The target is an HD domain-containing protein from Bacteroidota.

Target sequence: MEILQENHIAIWEEAKEFLTIRDNDVHTLHSYQLVKLLLDWHAEADREVCLLAIMLHDTGWSRIPEDKILKAFGPNNQYPELTRAHEVYGMEIALGLLEKHGYSKEFIAQVTAIIDGHDTTAEARSLEDSLVKDADKLWRYTPHGVATIGKWFEIEKAEVLDILDGHVLPKLLTPYGKWLAKSFLEVSYTELNASKLIKQ

Starting nanobody, numbered sequentially: EVQLVESGGGVVQPGRSLRLSCAASGFDVSIRNLHWVRQAPGKGLEWIGNINAFGIIKYNPSLKSLVTISRDDSTNTLYLQMNSLRAEDTAIYYCARQARIGGKFRLAYWGKGTLVTVSS

The two are predicted to dock like this:
């Protein structure tokens, strides 16, 4: 299974230079794959817009001081202005990269519209926006996402799962996105708690 | 250097309230998991509760109605409010930071504690 569409490889090679801090490159690749899964249930959505929007959505964090990024993350956000700033920077980076790779102004406007507000707004302005917003949350439910959040905030896996269940799940916008999140949670809770049911 | 300094302890009469503070330095309380723990004379450690980076608070069920944990991110300070104090609440009160040590999460950084004596 190939992670990236062939026509996205050249764009990725440039974009990844903006994604090296706190494993944003790994996060982005996970979210890209999750958008592909959501797109399988939404044939009417513009696939190219969704995939390039998720690929480029976090490039703007490259212009934020690294020591402040975790403080701009989650419900106790101390730096909402930095959360907004990374969106604006990401729109600028996306414009430059997509122009270089020959995308039309109309296409670029659709991608930057999704990057605009991807963390700072709860509501989606389009189907494509809802799929990207969901994928950006869904990566947290993967084994990599759970481990990463636990490492970042030095909390146990059980506590990460409780947060994803109680605080993140209600923010998912699409029925299939919620289904995927619940599926990841059930598997992860089963793995965590199976020893209580298995004979030694 | 990670430091935790508790304050606000002292002698109080039964039925009174007391607010303890934990001033943190060398890290940001807003992105860490911080705990209150107490040790009564001659007894083991008793977990009171914690607040994590997401602002979610959990309490020892036996103490939940008597205590409130809060955090002030702007002053990098953790608080413990204790109400209706009883003689059995006499203890040294510690704040502690959870961290991953040797592949396991444990309370890795501790303050020196503040003594609370509930006496008539």
């Amino acid at each position: 299974m190939e992670i990236l569409q062939e026509n996205h490889i050249a764009i990725w090679e440039e974009a990844k230079e903006f994604l090296t801090i706190r494993d944003n490159d790994v996060h982005t690749l996970h979210s890209y794959q999750l958008v592909k899964l959501l797109l399988d249930w939404h044939a009417e959505a513009d696939r190219e817009v969704c995939l390039l929007a998720i690929m480029l959505h976090d490039t703007g964090w490259s212009r934020i001081p690294e020591d402040k990024i975790l403080k701009a993350f989650g419900p106790n956000n101390q730096y909402p202005e930095l959360t907004r700033a990374h969106e604006v920077y990401g729109m600028e980076i996306a414009l430059g990269l997509l122009e270089k790779h020959g995308y039309s102004k109309e296409f670029i406007a659709q991608v930057t519209a999704i990057i605009d507000g991807h963390d700072t707004t709860a509501e989606a302005r389009s189907l494509e926006d809802s799929l990207v917003k969901d994928a950006d949350k869904l990566w947290r439910y993967t084994p990599h996402g759970v481990a990463t959040i636990g490492k970042w905030f030095e909390i146990e896996k059980a506590e990460v799962l409780d947060i994803l269940d109680g605080h993140v799940l209600p923010k998912l916008l699409t029925p299939y996105g919620k289904w995927l999140a619940k599926s990841f949670l059930e598997v992860s809770y089963t793995e965590l708690n199976a020893s209580k049911l298995i004979k030694q | 250097e990670v430091q935790l300094v508790e304050s606000g302890g002292g002698v109080v009469q039964p039925g009174r309230s007391l607010r303890l503070s934990c001033a943190a330095s060398g890290f940001d309380v807003s992105i860490r998991n911080l705990h209150w723990v107490r040790q009564a004379p001659g007894k083991g450690l008793e977990w009171i509760g914690n607040i994590n980076a997401f602002g979610i608070i959990k309490y020892n069920p036996s103490l939940k109605s008597l205590v409130t944990i809060s955090r002030d991110d702007s002053t990098n300070t953790l608080y413990l409010q204790m109400n209706s104090l009883r003689a059995e609440d006499t203890a040294i009160y510690y704040c502690a930071r959870q961290a991953r040590i040797g592949g396991k999460f444990r309370l890795a950084y501790w303050g020196k504690g503040t003594l609370v004596t509930v006496s008539s």

All structures and binding effects here are computed predictions, so experiments could show otherwise.

## Mutant 1

The binder receives D28E, F54W and R100Y. Its D28 forms a salt bridge with target K71, F54 sits against target P75, I149, F153, I155 and I163, and R100 grazes target E154. Placed in the starting design, these substitutions shift predicted binding favorably, and the mutant becomes the baseline.

E28 keeps the salt bridge, and W54 covers the same hydrophobic patch apart from I155. Y100 rests against target K151 and hydrogen-bonds through its backbone to E154. Those added contacts may help, but no substitution is isolated.

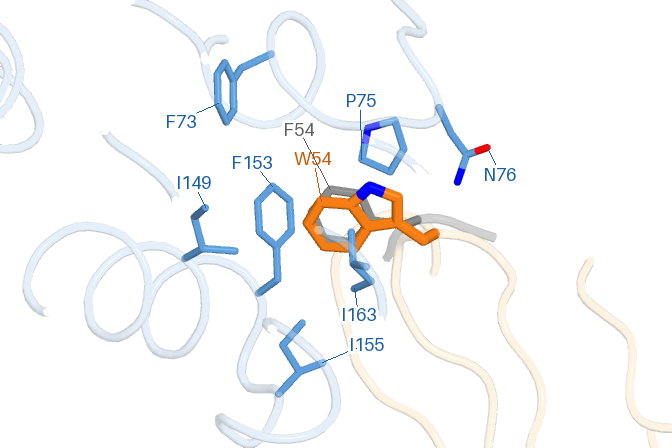
F54W beside target P75, F153 and I163, with the old side chain gray, the new one orange and target residues blue. Here and below, any dashes link polar atoms that lie close in one sampled model; the text counts only contacts that most of the models share.

## Mutant 2

E28Y, I31M and A99H alter binder residues that respectively pair with target K71, lie against L70 and F153, and skim E154. Relative to the baseline, they lower predicted affinity and are dropped. The mutant cannot be placed reliably on the target, leaving the cause open.

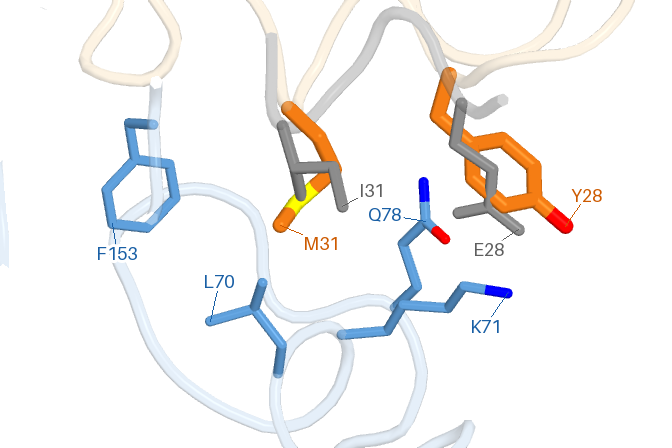
I31M and E28Y near target L70, K71 and F153.

## Mutant 3

R32K, W54R and R97H replace the tryptophan on the hydrophobic patch and two arginines salt-bridged to target E154. R32 also hydrogen-bonds to the backbone of target W152. Together they are a large setback for modelled binding, so the baseline stands.

No dependable complex emerges. Putting charge on a nonpolar surface and weakening the pairing with E154 are both plausible costs.

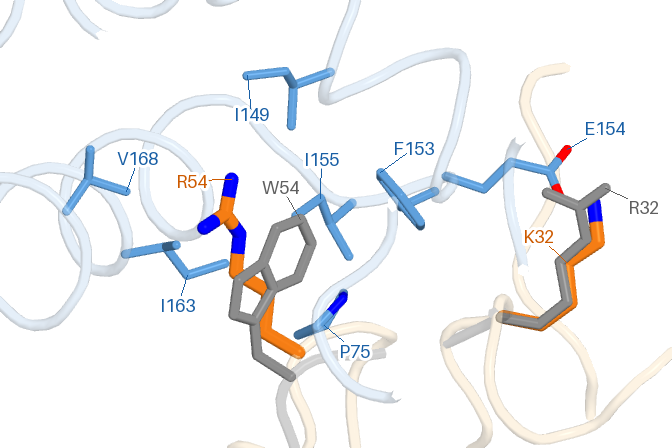
W54R and R32K laid onto the earlier design's pose, near target F153, E154 and I163.

## Mutant 4

W54F and Y100R restore starting residues at the hydrophobic patch and beside target K151 and E154, while Q98R replaces a glutamine bonded to the E154 backbone. The set leaves predicted binding about where it was and is not kept.

R98 retains that bond and adds a salt bridge to target E159, while binder N33 and N52 lose their hydrogen bonds to E159. F54 regains target I155, N33 leaves it, and R100 only brushes it. Gains and losses may cancel.

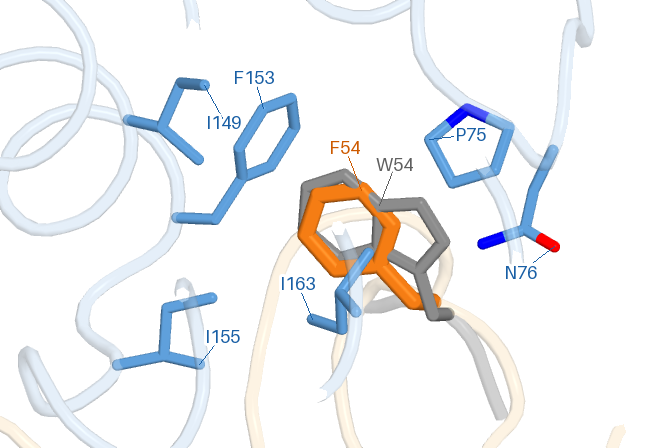
W54F among target P75, I149, F153, I155 and I163.

## Mutant 5

N50Y, W54Y and R97N change a residue at the fringe of target E159, the tryptophan on the patch and a salt-bridge partner of target E154. They sharply lower computed affinity and are discarded.

The binding geometry is uncertain. Losing the charge of R97 may matter, as may fitting a tyrosine hydroxyl against nonpolar residues.

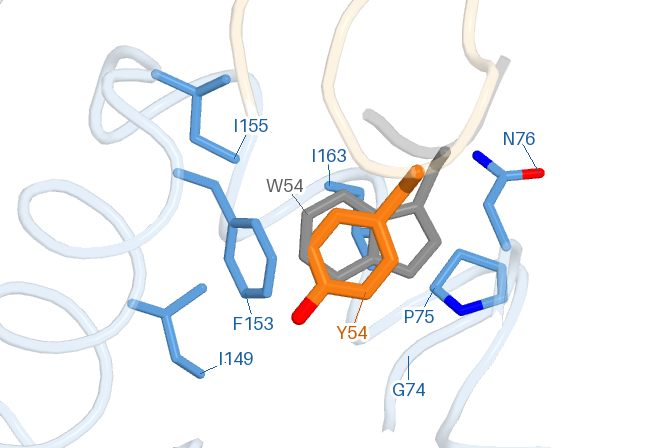
W54Y near target P75, N76, F153 and I163.

## Mutant 6

W54F shrinks the ring on the patch, and A99S adds a hydroxyl to a residue that scarcely reaches target E154. The pair is a large predicted setback for binding and is set aside.

There is no trustworthy structure to explain this. Phenylalanine is tolerated in mutant 4, so either A99S or the different surrounding sequence may be responsible.

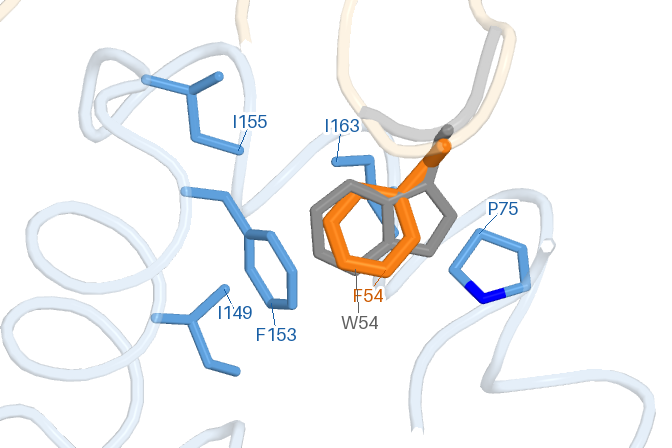
W54F beside target P75, I149 and F153.

## Mutant 7

F105L changes a CDR3 residue lying along target E154, I155 and E156. Placed in the baseline, it shifts modelled binding favorably and is carried forward.

L105 touches the same stretch, while binder Y100 now settles against E154 and binder E28 hydrogen-bonds to target Y79. The smaller hydrophobic side chain probably lets the neighboring loop fit more closely.

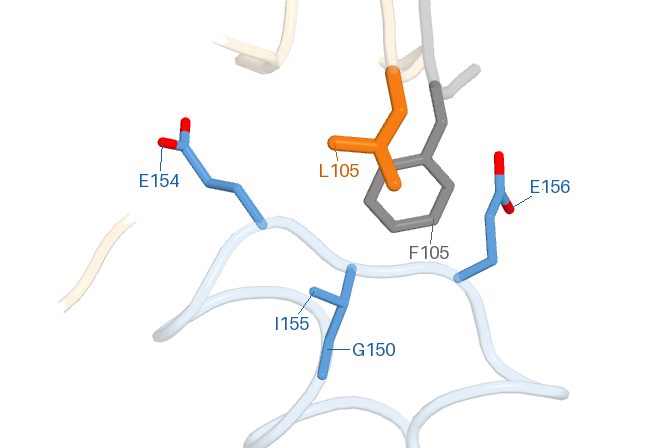
F105L alongside target E154, I155 and E156.

## Mutant 8

E28L and N33L replace two polar CDR1 residues: E28 pairs with target K71 and bonds to Y79, and N33 contacts target I155. They raise predicted affinity over the baseline, and both are adopted.

L28 still touches K71 without either polar interaction, and L33 stays against I155. Binder N52 loses its packing against target E159. Leucine may suit both isoleucine and the hydrocarbon stem of lysine, with less cost for shedding water, although the two contributions cannot be separated.

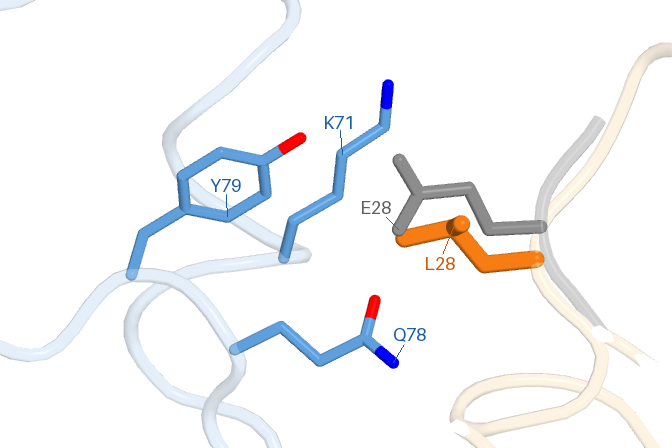
E28L near target K71, Q78 and Y79.

## Mutant 9

L105F returns phenylalanine to the position beside target E154, I155 and E156. In this binder it is a setback for predicted binding, so leucine stays.

F105 reaches the same residues, but binder Y100 no longer nestles against E154. This mirrors mutant 7 and supports the idea that the larger ring hinders the fit of CDR3.

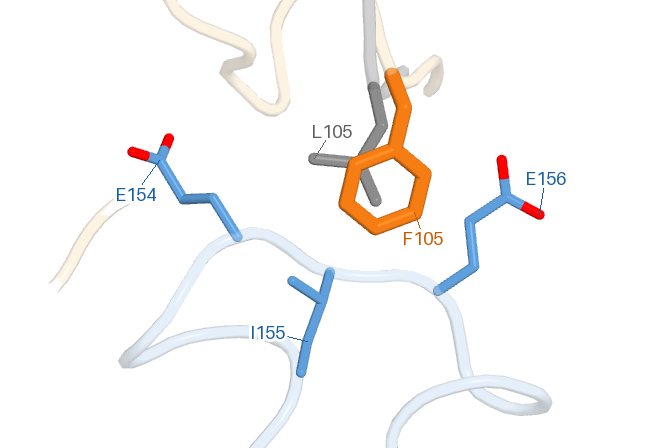
L105F against target E154, I155 and E156.

## Mutant 10

S30N and N52H replace a serine in light contact with target N76 and Q78 and an asparagine hydrogen-bonded to target E159. They shift computed binding very unfavorably and are not retained.

N30 lies against N76 and bonds to it through its own backbone, while H52 meets target I163 instead of E159. The lost E159 bond is a likely cost, though S30N could contribute.

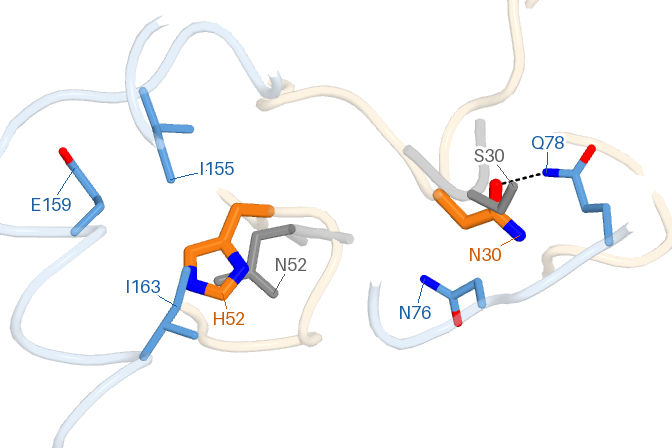
N52H and S30N with target N76, Q78, E159 and I163.

## Mutant 11

S30N now comes with N52E, again changing the residues beside target N76 and bonded to target E159. Expected affinity falls far below the baseline, which is unchanged.

N30 bonds to the backbone of target P75 and N76, and E52 moves against I163. Binder W54 and I56 gain contacts, but A53 loses its backbone bond to N76. Glutamate may be repelled by E159, displacing CDR2.

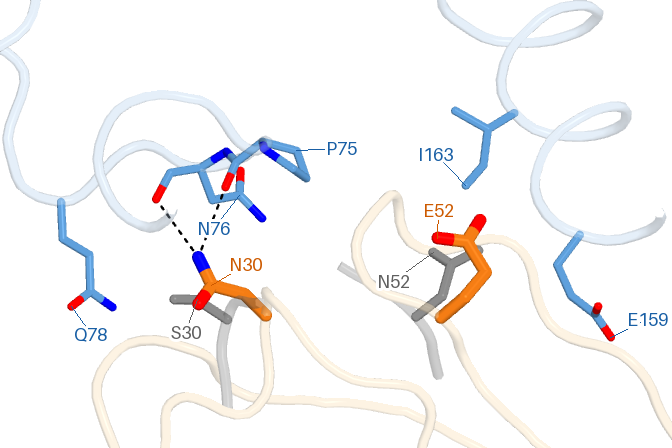
S30N and N52E near target P75, N76, E159 and I163.

## Mutant 12

G55Q adds a side chain where CDR2 only just reaches target N76. It is a roughly neutral change for predicted binding, and glycine remains.

Q55 hydrogen-bonds to N76. That bond may merely repay the cost of displacing water and ordering a flexible side chain.

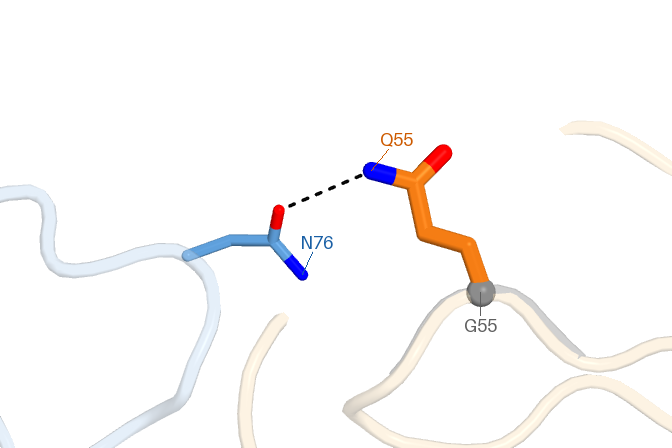
G55Q beside target N76.

## Mutant 13

L33N, Q98R and L105F alter residues that respectively touch target I155, bond to the E154 backbone and lie along E154 to E156. They produce a large unfavorable shift in modelled binding and are dropped.

N33 contacts E154 and I155, R98 pairs with E156, and F105 extends to target G150. However, binder N52 loses its bond to target E159, and Y100 gives up E154 for target K151. These losses probably outweigh the gains, and only L105F is known to be unfavorable alone in the predictions.

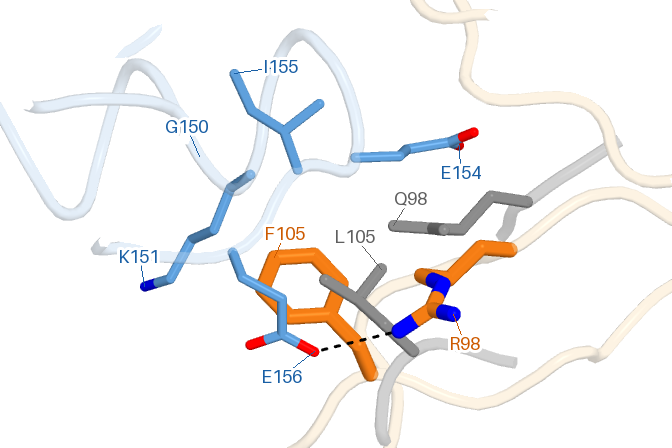
L105F and Q98R near target G150, E154 and E156.

## Mutant 14

R32K replaces the arginine linking target E154 and the W152 backbone, while L105F enlarges the residue along E154 to E156. Compared with the baseline, they lower predicted affinity, and neither is kept.

K32 preserves both links. Binder D73 gains a bond to target N76 as A53 loses one, and Y100 again loses its packing against E154. L105F could account for the decline, leaving the effect of lysine unclear.

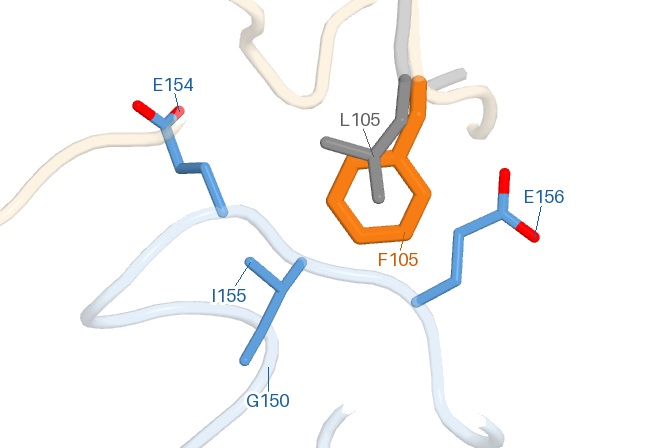
L105F with target G150, E154, I155 and E156.

## Mutant 15

R32D and R97L replace both binder arginines that pair with target E154. Introduced together, they are a major setback for computed binding, and the arginines stay.

The prediction gives no reliable arrangement. Removing both positive charges and placing an acid near E154 probably turns attraction into repulsion.

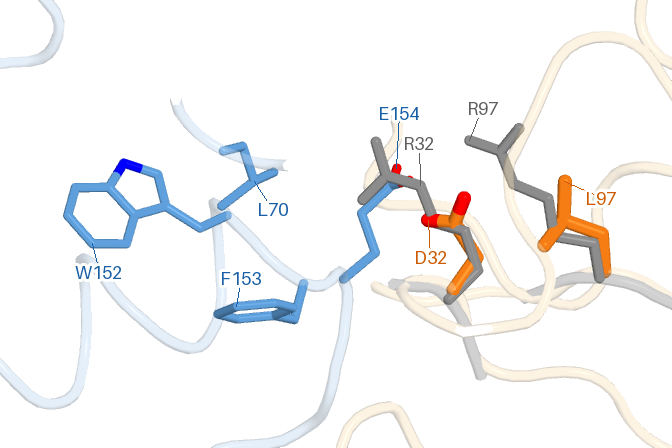
R32D and R97L laid onto the earlier design's pose, near target W152, F153 and E154.

## Mutant 16

R32L removes the arginine bonded to target W152 and E154, and N52D changes the hydrogen-bond partner of target E159. They shift predicted binding very unfavorably and are discarded.

No complex can be modelled with confidence. Leucine cannot make the polar contacts of arginine, and aspartate would face another acid, so either could be costly.

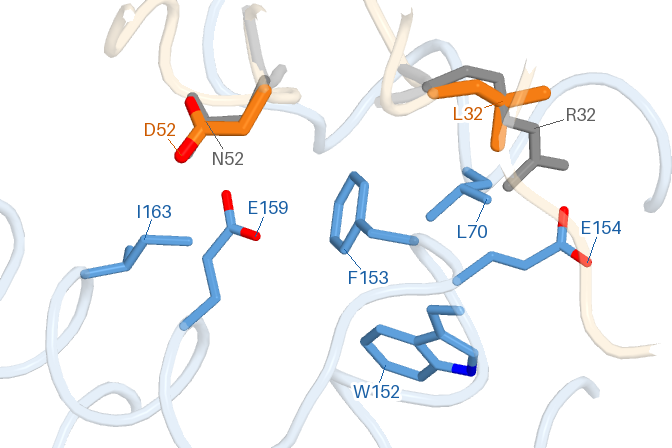
R32L and N52D laid onto the earlier design's pose, near target W152, E154 and E159.

## Mutant 17

R32K, G55S and L105I change residues that respectively bond to target W152 and E154, graze N76 and lie along E154 to E156. They lower expected affinity, and the baseline holds.

K32 and I105 keep those partners, S55 bonds to N76, and binder Y100 gains contact with target K151. The contacts do not explain the decline.

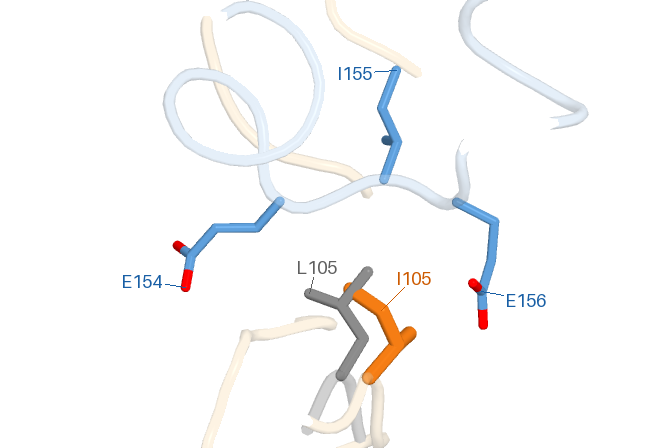
L105I alongside target E154, I155 and E156.

## Final design and target preferences

The best design is mutant 8, carrying D28L, N33L, F54W, R100Y and F105L relative to the start. It is predicted to bind far better than the starting nanobody, with a confidently modelled interface.

Final sequence: EVQLVESGGGVVQPGRSLRLSCAASGFLVSIRLLHWVRQAPGKGLEWIGNINAWGIIKYNPSLKSLVTISRDDSTNTLYLQMNSLRAEDTAIYYCARQAYIGGKLRLAYWGKGTLVTVSS

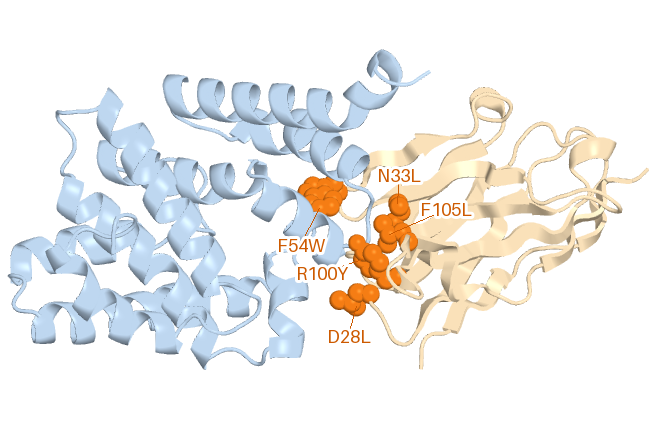
The final complex, with the target pale blue, the binder pale orange and side chains that differ from the start as orange spheres.

The predictions favor a binder that surrounds target E154, with salt bridges from R32 and R97 and hydrogen bonds from Q98 and the backbone of Y100. They also favor a neutral hydrogen-bond donor, N52, facing target E159. Binder K58 pairs with target D162, although that position is never varied.

Around these polar contacts, the preferred side chains are hydrophobic: I31 against target L70 and F153, an aromatic W54 against P75, F153 and I163, and leucines at binder positions 28 and 33 against K71 and I155. Leucine over phenylalanine at 105 is the best-supported choice, since it is tested alone in both directions. The other preferences rest on combined substitutions.

The predictions argue against removing the positive charges near target E154, placing histidine or an acid at binder position 52, or making position 54 more polar. An extra hydrogen bond to target N76 brings no predicted benefit by itself.